Mutational analysis of an antibody Fv against a bacterial urease-associated protein

The surface that the Fv covered on this bacterial urease-associated protein consisted mostly of loops, bordered by a short strand and a helix. It mixed acidic side chains with histidines, prolines and an exposed tyrosine. All structures and binding effects described here were predicted by computation, and none was measured in an experiment.

Target sequence: MLELRPICEHCAKPLPPEAPDARICSYECTFCAACVEQVLLDVCPNCGGGFAPRPIRPASRLTRHPPATEAIHHPVDPVAHSAFAARSAAGTAE

Starting Fv: VH: QVQLQQPGAELVKPGASVKLSCKASGYNFAYSFMHWVKQRPGHGLEWIGEIYPETGKTNYNEKIQKKATLTADKSSSTAFMQLSSLTSEDSAVYYCARTSLPPTIGVWGAGTTVTVSS VL: DILLTQSPAILSVSPGERVSFSCRASQSVKIFLHWYQQRTNGSPRLLIKYDDDLESGIPSRFSGSGSGTDFTLSINSVESEDIANYYCQQNKGSRVTFGSGTKLEIK

Modelled complex:
Amino acid sequence: MLELRPICEHCAKPLPPEAPDARICSYECTFCAACVEQVLLDVCPNCGGGFAPRPIRPASRLTRHPPATEAIHHPVDPVAHSAFAARSAAGTAE
Amino acid sequence: QVQLQQPGAELVKPGASVKLSCKASGYNFAYSFMHWVKQRPGHGLEWIGEIYPETGKTNYNEKIQKKATLTADKSSSTAFMQLSSLTSEDSAVYYCARTSLPPTIGVWGAGTTVTVSS
Amino acid sequence: DILLTQSPAILSVSPGERVSFSCRASQSVKIFLHWYQQRTNGSPRLLIKYDDDLESGIPSRFSGSGSGTDFTLSINSVESEDIANYYCQQNKGSRVTFGSGTKLEIK
């Protein structure tokens, strides 16, 4: 089941289940749209893949299937990541 | 070359405190997490916690009684762990280790052997 | 916290044999599972990162695989230098955990 993580892993911005700016990679690492665009350059720091908008779980489903409560906050080194992002983009160009 | 230099040994008395150092070189110290890991003789690896030197933000292993306080000095590229109220159960090797890219614990120091004896 | 259970505690094999190390997570860690080697009196060394990604400088006889909860480290032809303890480690959650370790012995 998709984990609705409570914050951006880079900047700690709250990302409640309804947040329109939550972004996820294919392994559900979670960041806000601003960090994805400005810091991560659309490349996940862990897997090297891309991002998509996080789907919204309907409020009526949250009682039985609540969001994740554990805050994961692991800021990314923007300089080192820029080099990683450049290599990953080259590897994904098909 | 990324290097993490740790003193080889510390001998301390029960009830005392010790401050272990980990001097980093060869990378941007401020923007990589530094981890600390305990290993008692004949035992496995136990994660103590991590620090992000740029902000001083820490995360600790909450499953063990907090004995450790992590700090970092950006100007000297040195991470520190203070262990307080030492007992014989704190006799162990203590490693510092840094996060590499992609984020994993990729480079380890040689460890400091702490011996707590009366 | 995510518990990592390694089994068995000791593996004993002959040189040239294939060996596999097991690590089971108490909940899915997806690909956030890594493997370390620690020789006697040595520091841990990263072998495999993110489930199956071989670390630079590690011999190709090492490989990893996993299903999010069940992970395997394999050595396809064991050499005497592979005598060590092997640990799995996860960083999916906010706090890191290590498995209990498996000791590799050569008969």

Heavy- and light-chain residues carry the prefixes H: and L:, and target residues carry none. Numbering runs sequentially along each chain and follows no antibody scheme. At the outset, the heavy chain lay along the loop from His73 to Asp77 and reached the helix at Ala80. The light chain covered Tyr27 to Cys29, Glu3 and Glu70, and both chains met Asn46. Each variant was built on the running best and compared with it.

(1) The first mutation was H:Pro103→Arg in CDR-H3, where the proline only grazed Pro45 and Asn46. Carrying it, the modelled complex appeared more stable than the starting one. The arginine formed a salt bridge with Glu9, hydrogen-bonded to Asn46 and lay against His74, while its backbone bonded to that of Pro45. Nearby, H:Leu101 gained His81 and Phe84. Arginine probably helped by reaching an acidic partner and supplying the backbone NH that proline lacks. This variant became the running best.

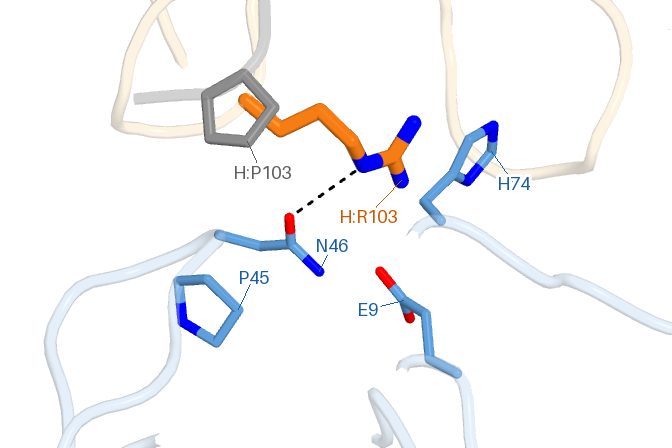
H:Pro103→Arg, with the old side chain in gray, the new one in orange, and target residues Glu9, Pro45, Asn46 and His74 in blue. In every panel, a dashed line is a polar contact in that particular model; some don't hold up in repeat predictions, and the text doesn't count them.

(2) H:Tyr31→Lys/H:Phe33→Ile/H:Tyr52→Phe altered three aromatic residues in CDR-H1 and CDR-H2, which rested respectively on Asp77, on His74 and Pro75, and on Pro75. Owing to these mutations, the complex was predicted to strengthen. The lysine stayed against Asp77 without a salt bridge, the isoleucine kept only His74, and the phenylalanine retained Pro75. H:Glu50 lost its hydrogen bond to His74. The contacts did not explain the gain, and all three mutations were carried forward together.

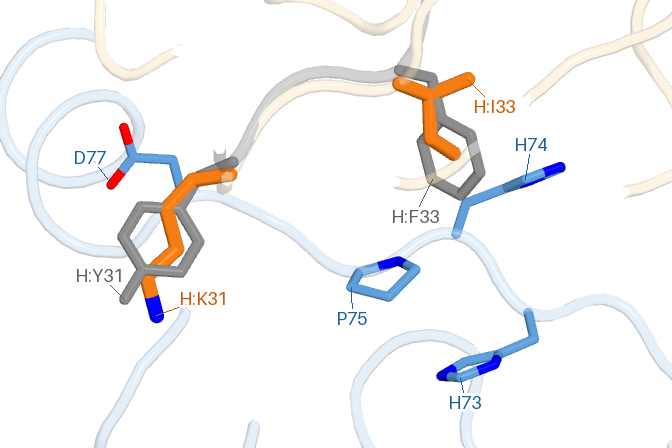
H:Phe33→Ile and H:Tyr31→Lys beside His73, His74, Pro75 and Asp77.

(3) L:Phe32→Tyr/L:Tyr50→Ser changed a CDR-L1 ring lying against Tyr27, Cys29 and Asn46 and a CDR-L2 ring lying against Asn46. In short, the prediction was worse binding. The new tyrosine lost Tyr27, and the serine scarcely reached Asn46. Either loss of packing could have been responsible, and the pair was discarded.

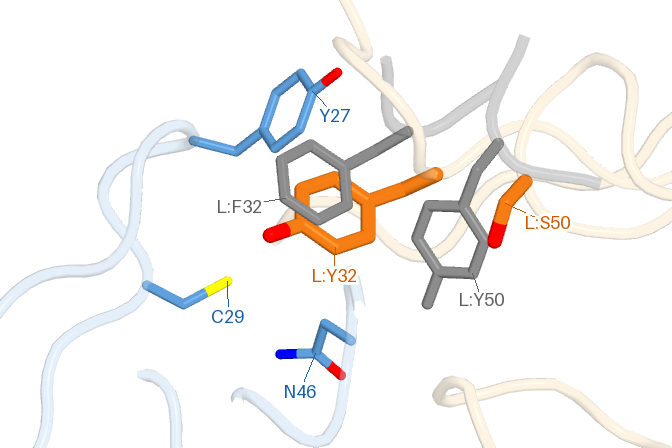
L:Phe32→Tyr/L:Tyr50→Ser near Tyr27, Cys29 and Asn46.

(4) In H:Phe52→Leu/H:Leu101→Gly, the original phenylalanine covered Pro75, and the original leucine met the helix at Ala80, His81 and Phe84. Predicted binding under these mutations was severely impaired. Neither replacement held a steady contact, the Fv shifted on the target, and H:Arg103 lost its backbone bond to Pro45. Removing two nonpolar supports at once probably loosened the heavy chain. The running best was unchanged.

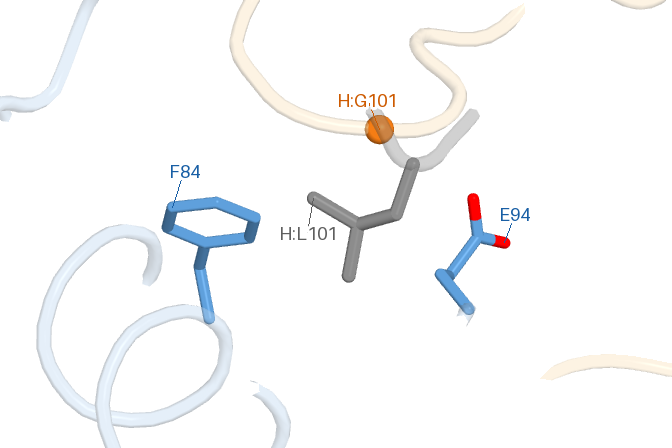
H:Leu101→Gly, with the earlier binder superimposed on the new pose and Phe84 and Glu94 drawn.

(5) H:Phe52→Tyr/L:Tyr50→Ile restored the starting residue over Pro75 and replaced the light-chain ring on Asn46. Carrying both, the complex appeared more stable in the model than the running best. H:Tyr52 packed on Pro75 as before, whereas L:Ile50 only brushed Asn46 and Cys47. A compact side chain may have fitted beside this loop more easily, although the contacts showed no clear cause. Both mutations were adopted.

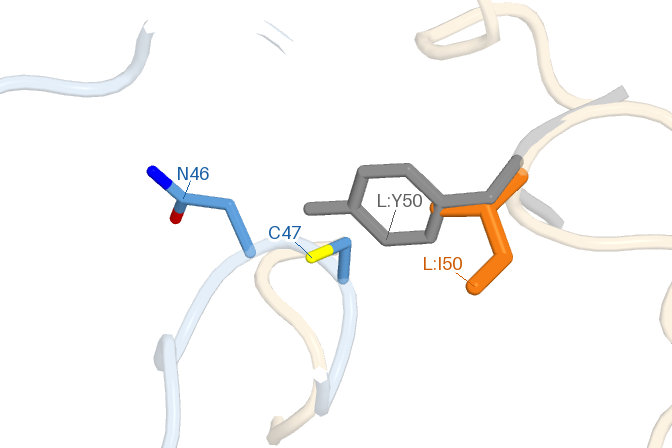
L:Tyr50→Ile beside Asn46 and Cys47.

(6) H:Lys31→Ser/H:Lys57→Val/L:Ile50→Tyr replaced a lysine against Asp77, a CDR-H2 lysine hydrogen-bonded to His73, and the isoleucine at the edge of Asn46. Owing to this combination, the modelled complex weakened greatly. The serine still touched Asp77, the valine lost His73, and the tyrosine packed on Asn46 and bonded to its backbone. That closer contact did not rescue the variant, which was rejected without a single cause being identifiable.

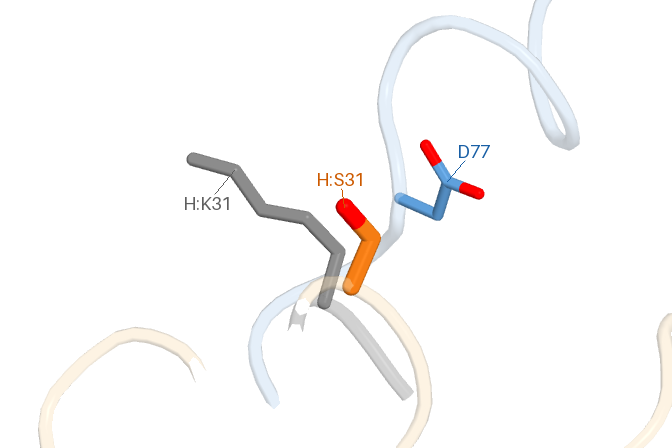
H:Lys31→Ser next to Asp77.

(7) H:Leu101→Gly, made alone, removed a side chain that now touched Pro45 as well as Ala80, His81 and Phe84. The computed result, briefly, was worse binding. Glycine kept none of these contacts, and neighbouring H:Pro102 moved from Phe84 to Pro45. The leucine was retained, having apparently provided a hydrophobic anchor between the loop and the helix.

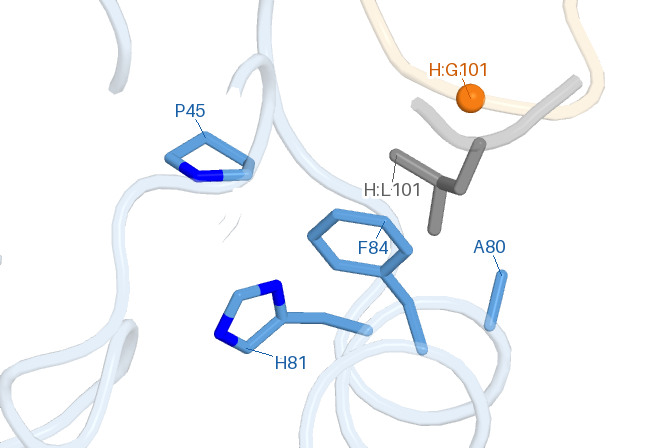
H:Leu101→Gly among Pro45, Ala80, His81 and Phe84.

(8) H:Lys57→Ile exchanged the hydrogen-bond donor to His73 for a nonpolar group. Binding under this mutation was predicted to be preserved. The isoleucine had no lasting contact with the target, so the bond seemed to be worth little, perhaps because water can satisfy the same groups. Its loss was thus an unlikely explanation for variant 6. The running best kept its lysine.

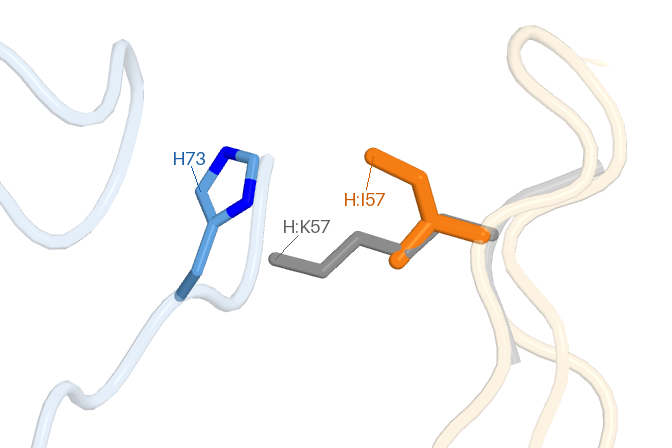
H:Lys57→Ile near His73.

(9) H:Leu101→Gly/L:Ser94→Lys combined removal of the helix-facing leucine with a change in CDR-L3, where the serine packed on Glu70 and bonded to it through both backbone and side chain. Carrying the pair, the predicted complex appeared far less stable than the running best. The glycine again made no steady contact. The lysine kept the packing and backbone bond, but lost the side-chain bond and formed no salt bridge. Since the decline exceeded that of variant 7, the lysine probably added a penalty of its own. Neither mutation was kept.

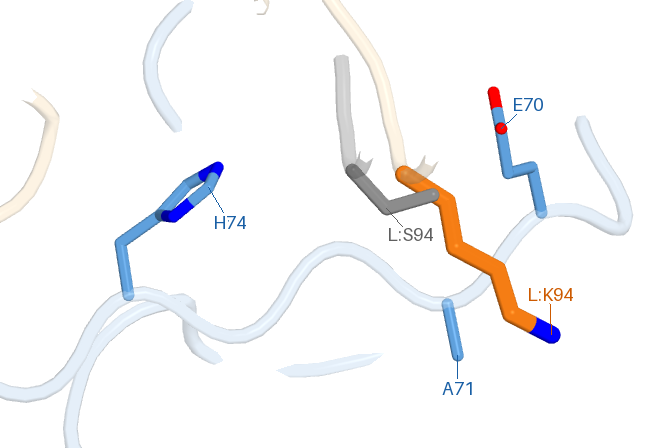
L:Ser94→Lys beside Glu70, Ala71 and His74.

(10) L:Phe32→Val/L:Ser94→Thr placed β-branched residues at the ring spanning Tyr27, Cys29 and Asn46 and at the serine on Glu70. Owing to these mutations, the complex was expected to weaken markedly. Valine reached only Tyr27. Threonine kept a hydrogen bond to Glu70 but lost the backbone bond and the packing. Valine was probably too short to span the patch, though the threonine may have shared the blame, and both were dropped.

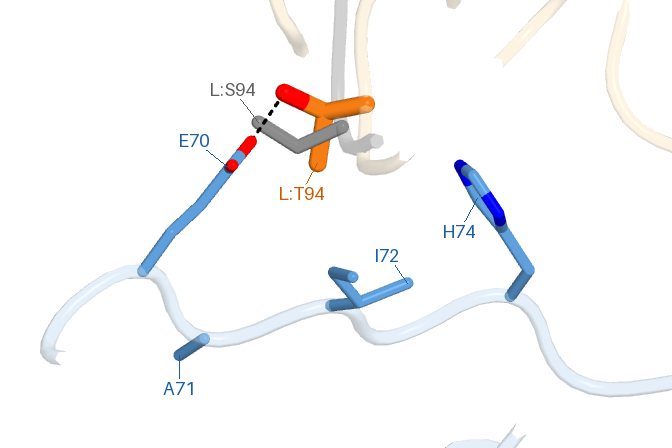
L:Ser94→Thr with Glu70, Ala71, Ile72 and His74.

(11) L:Ile31→Thr made a CDR-L1 residue that rested on Tyr27 smaller and more polar. Put briefly, the model indicated much worse binding. Threonine made no steady contact, and the salt bridge between L:Lys92 and Glu3 also disappeared. Nonpolar packing on Tyr27 therefore seemed to help seat the light chain, and the isoleucine stayed.

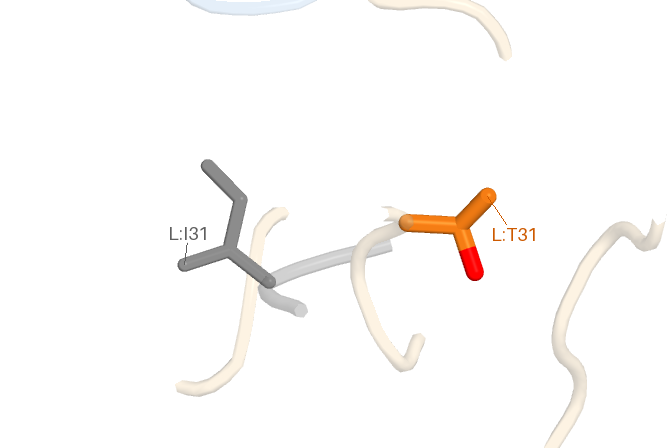
L:Ile31→Thr, with the earlier binder superimposed on the new pose and no target residue near enough to be drawn.

(12) H:Pro102→Ser/H:Arg103→Val replaced the proline on Phe84 and the arginine linking Glu9, Pro45, Asn46 and His74. Computed binding under these mutations was impaired. The serine left Phe84 to touch Pro45 and bond to the His74 backbone. The valine still packed on Asn46 and His74 but made none of the arginine's polar interactions. Their loss was a plausible cause, as was a more flexible CDR-H3, and the variant was set aside.

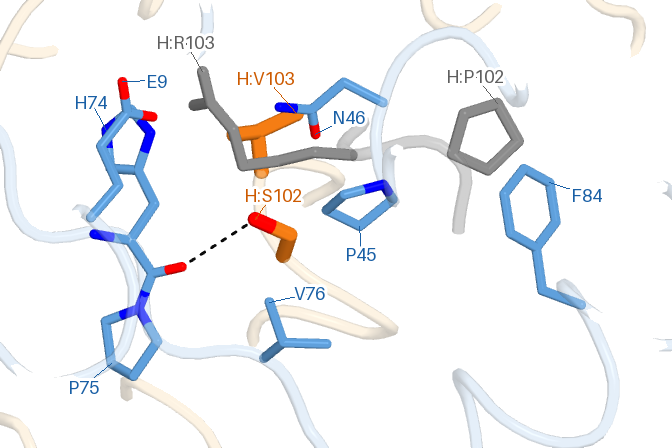
H:Pro102→Ser/H:Arg103→Val amid Glu9, Pro45, Asn46, His74 to Val76, and Phe84.

(13) H:Tyr52→Phe removed the hydroxyl from the ring over Pro75. Carrying this mutation, the modelled complex appeared about as stable as the running best, which was retained. Phenylalanine made the same contact, so the hydroxyl seemed dispensable. By inference, the gain in variant 5 had come mainly from L:Tyr50→Ile.

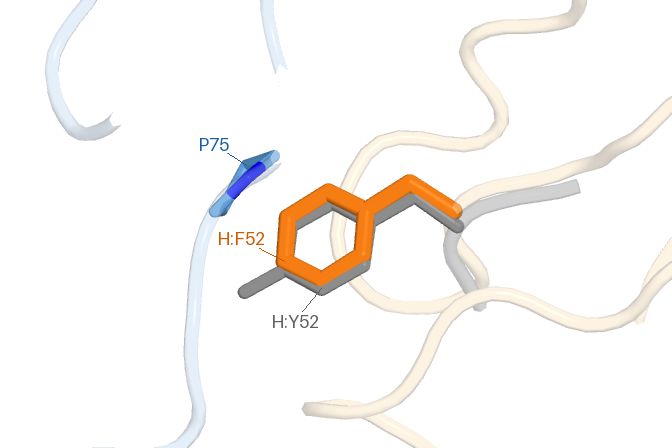
H:Tyr52→Phe over Pro75.

(14) H:Lys31→Tyr returned the residue against Asp77 to its starting identity. With this reversal, the complex was predicted to stay intact much as before. Tyrosine also packed on Asp77, suggesting that a positive charge added little here, and the running best was left alone. With variant 13, this pointed to H:Phe33→Ile as the likeliest source of the gain in variant 2, although that mutation was never tested by itself.

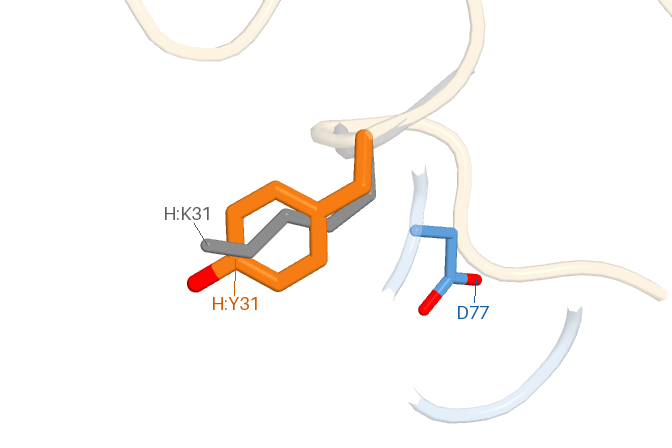
H:Lys31→Tyr against Asp77.

(15) H:Ser32→Arg/L:Asn91→His/L:Ser94→Lys changed two residues without stable target contacts, along with the serine bonded to Glu70. The prediction, in short, was worse binding. The arginine formed a salt bridge with Asp77, and the histidine packed on His74 and bonded to it. However, the lysine again lacked the side-chain bond to Glu70, and both H:Leu101 and H:Arg103 lost their hold on Pro45. The new interactions apparently did not repay these losses, and none of the mutations was adopted.

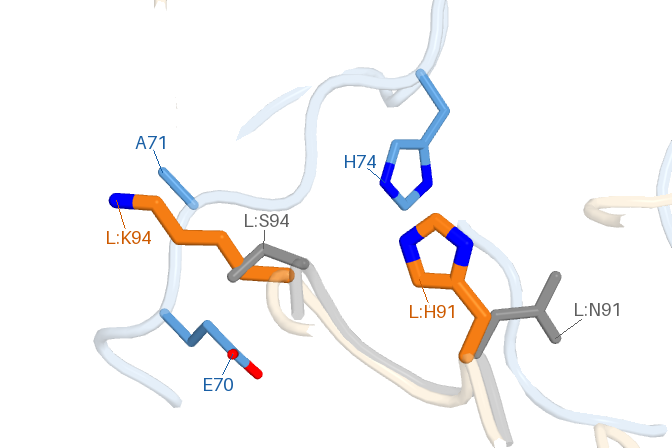
L:Asn91→His/L:Ser94→Lys near Glu70, Ala71 and His74.

(16) L:Ile50→Thr altered the residue that lightly touched Asn46 and Cys47. Binding under this mutation was essentially preserved in the model. Threonine just reached Asn46, while L:Ile31 picked up Cys47. The position seemed to accept a compact branched residue of either polarity, and the isoleucine remained in the running best.

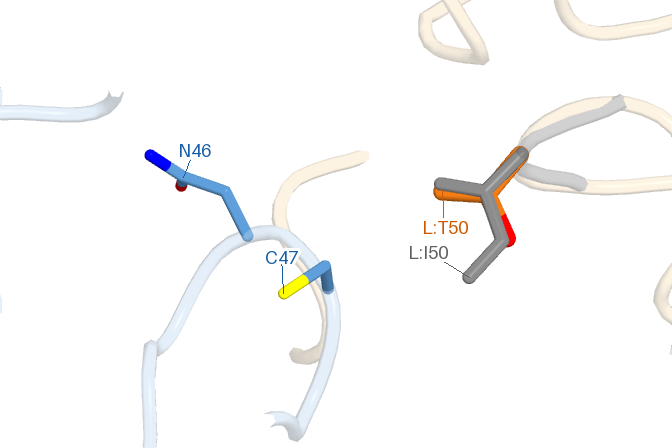
L:Ile50→Thr beside Asn46 and Cys47.

(17) H:Pro102→Arg/L:Phe32→Asn/L:Ser94→Phe replaced the proline on Phe84, the ring across Tyr27, Cys29 and Asn46, and the serine on Glu70. Carrying all three, the computed complex appeared much less stable than the running best. The arginine packed on Asn46 and Phe84 and made a backbone bond with Pro45. The asparagine, however, held no steady contact, and the new phenylalanine could not form the side-chain bond to Glu70. The light-chain losses probably outweighed any gain, and the variant was rejected.

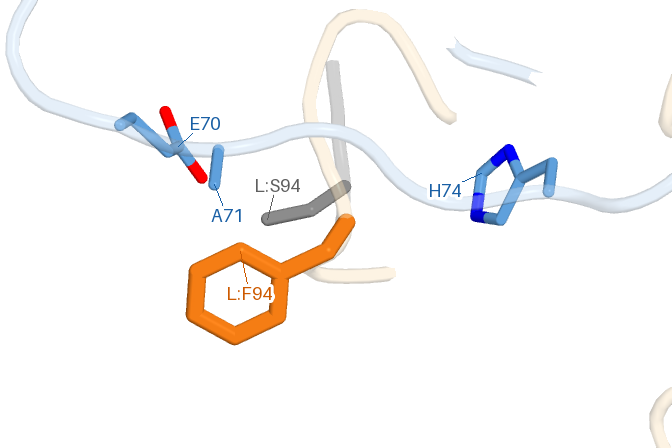
L:Ser94→Phe with Glu70, Ala71 and His74.

The best design overall was variant 5, which differed from the start by H:Tyr31→Lys/H:Phe33→Ile/H:Pro103→Arg/L:Tyr50→Ile. It was predicted to bind far better than the starting Fv, and its interface was modelled with confidence.

Final Fv: VH: QVQLQQPGAELVKPGASVKLSCKASGYNFAKSIMHWVKQRPGHGLEWIGEIYPETGKTNYNEKIQKKATLTADKSSSTAFMQLSSLTSEDSAVYYCARTSLPRTIGVWGAGTTVTVSS VL: DILLTQSPAILSVSPGERVSFSCRASQSVKIFLHWYQQRTNGSPRLLIKIDDDLESGIPSRFSGSGSGTDFTLSINSVESEDIANYYCQQNKGSRVTFGSGTKLEIK

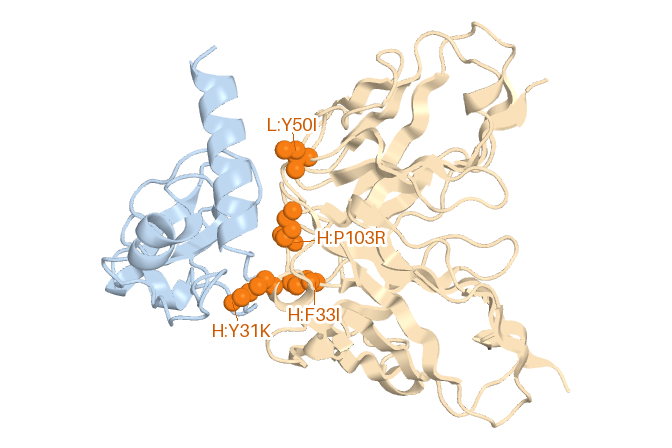
The final complex, with the target in pale blue, the binder in pale orange, and side chains differing from the start as orange spheres.

The predictions favored an interface carried by CDR-H3 and CDR-L1. Single mutations gave the firmest support to arginine at H:103, reaching Glu9 and the Pro45 loop, to a hydrophobic side chain at H:101 against the helix, and to a nonpolar one at L:31 on Tyr27. Combined mutations suggested, less directly, keeping phenylalanine at L:32, serine at L:94 for its bonds to Glu70, and proline at H:102. The models also leaned toward isoleucine at H:33 on His74, either aromatic ring at H:52 on Pro75, and isoleucine or threonine in place of tyrosine at L:50. Positive charge appeared optional at H:31 and H:57. The predictions argued against shrinking the nonpolar anchors, placing long or bulky residues at L:94, and adding polar contacts at the expense of those already made with Pro45 and Glu70.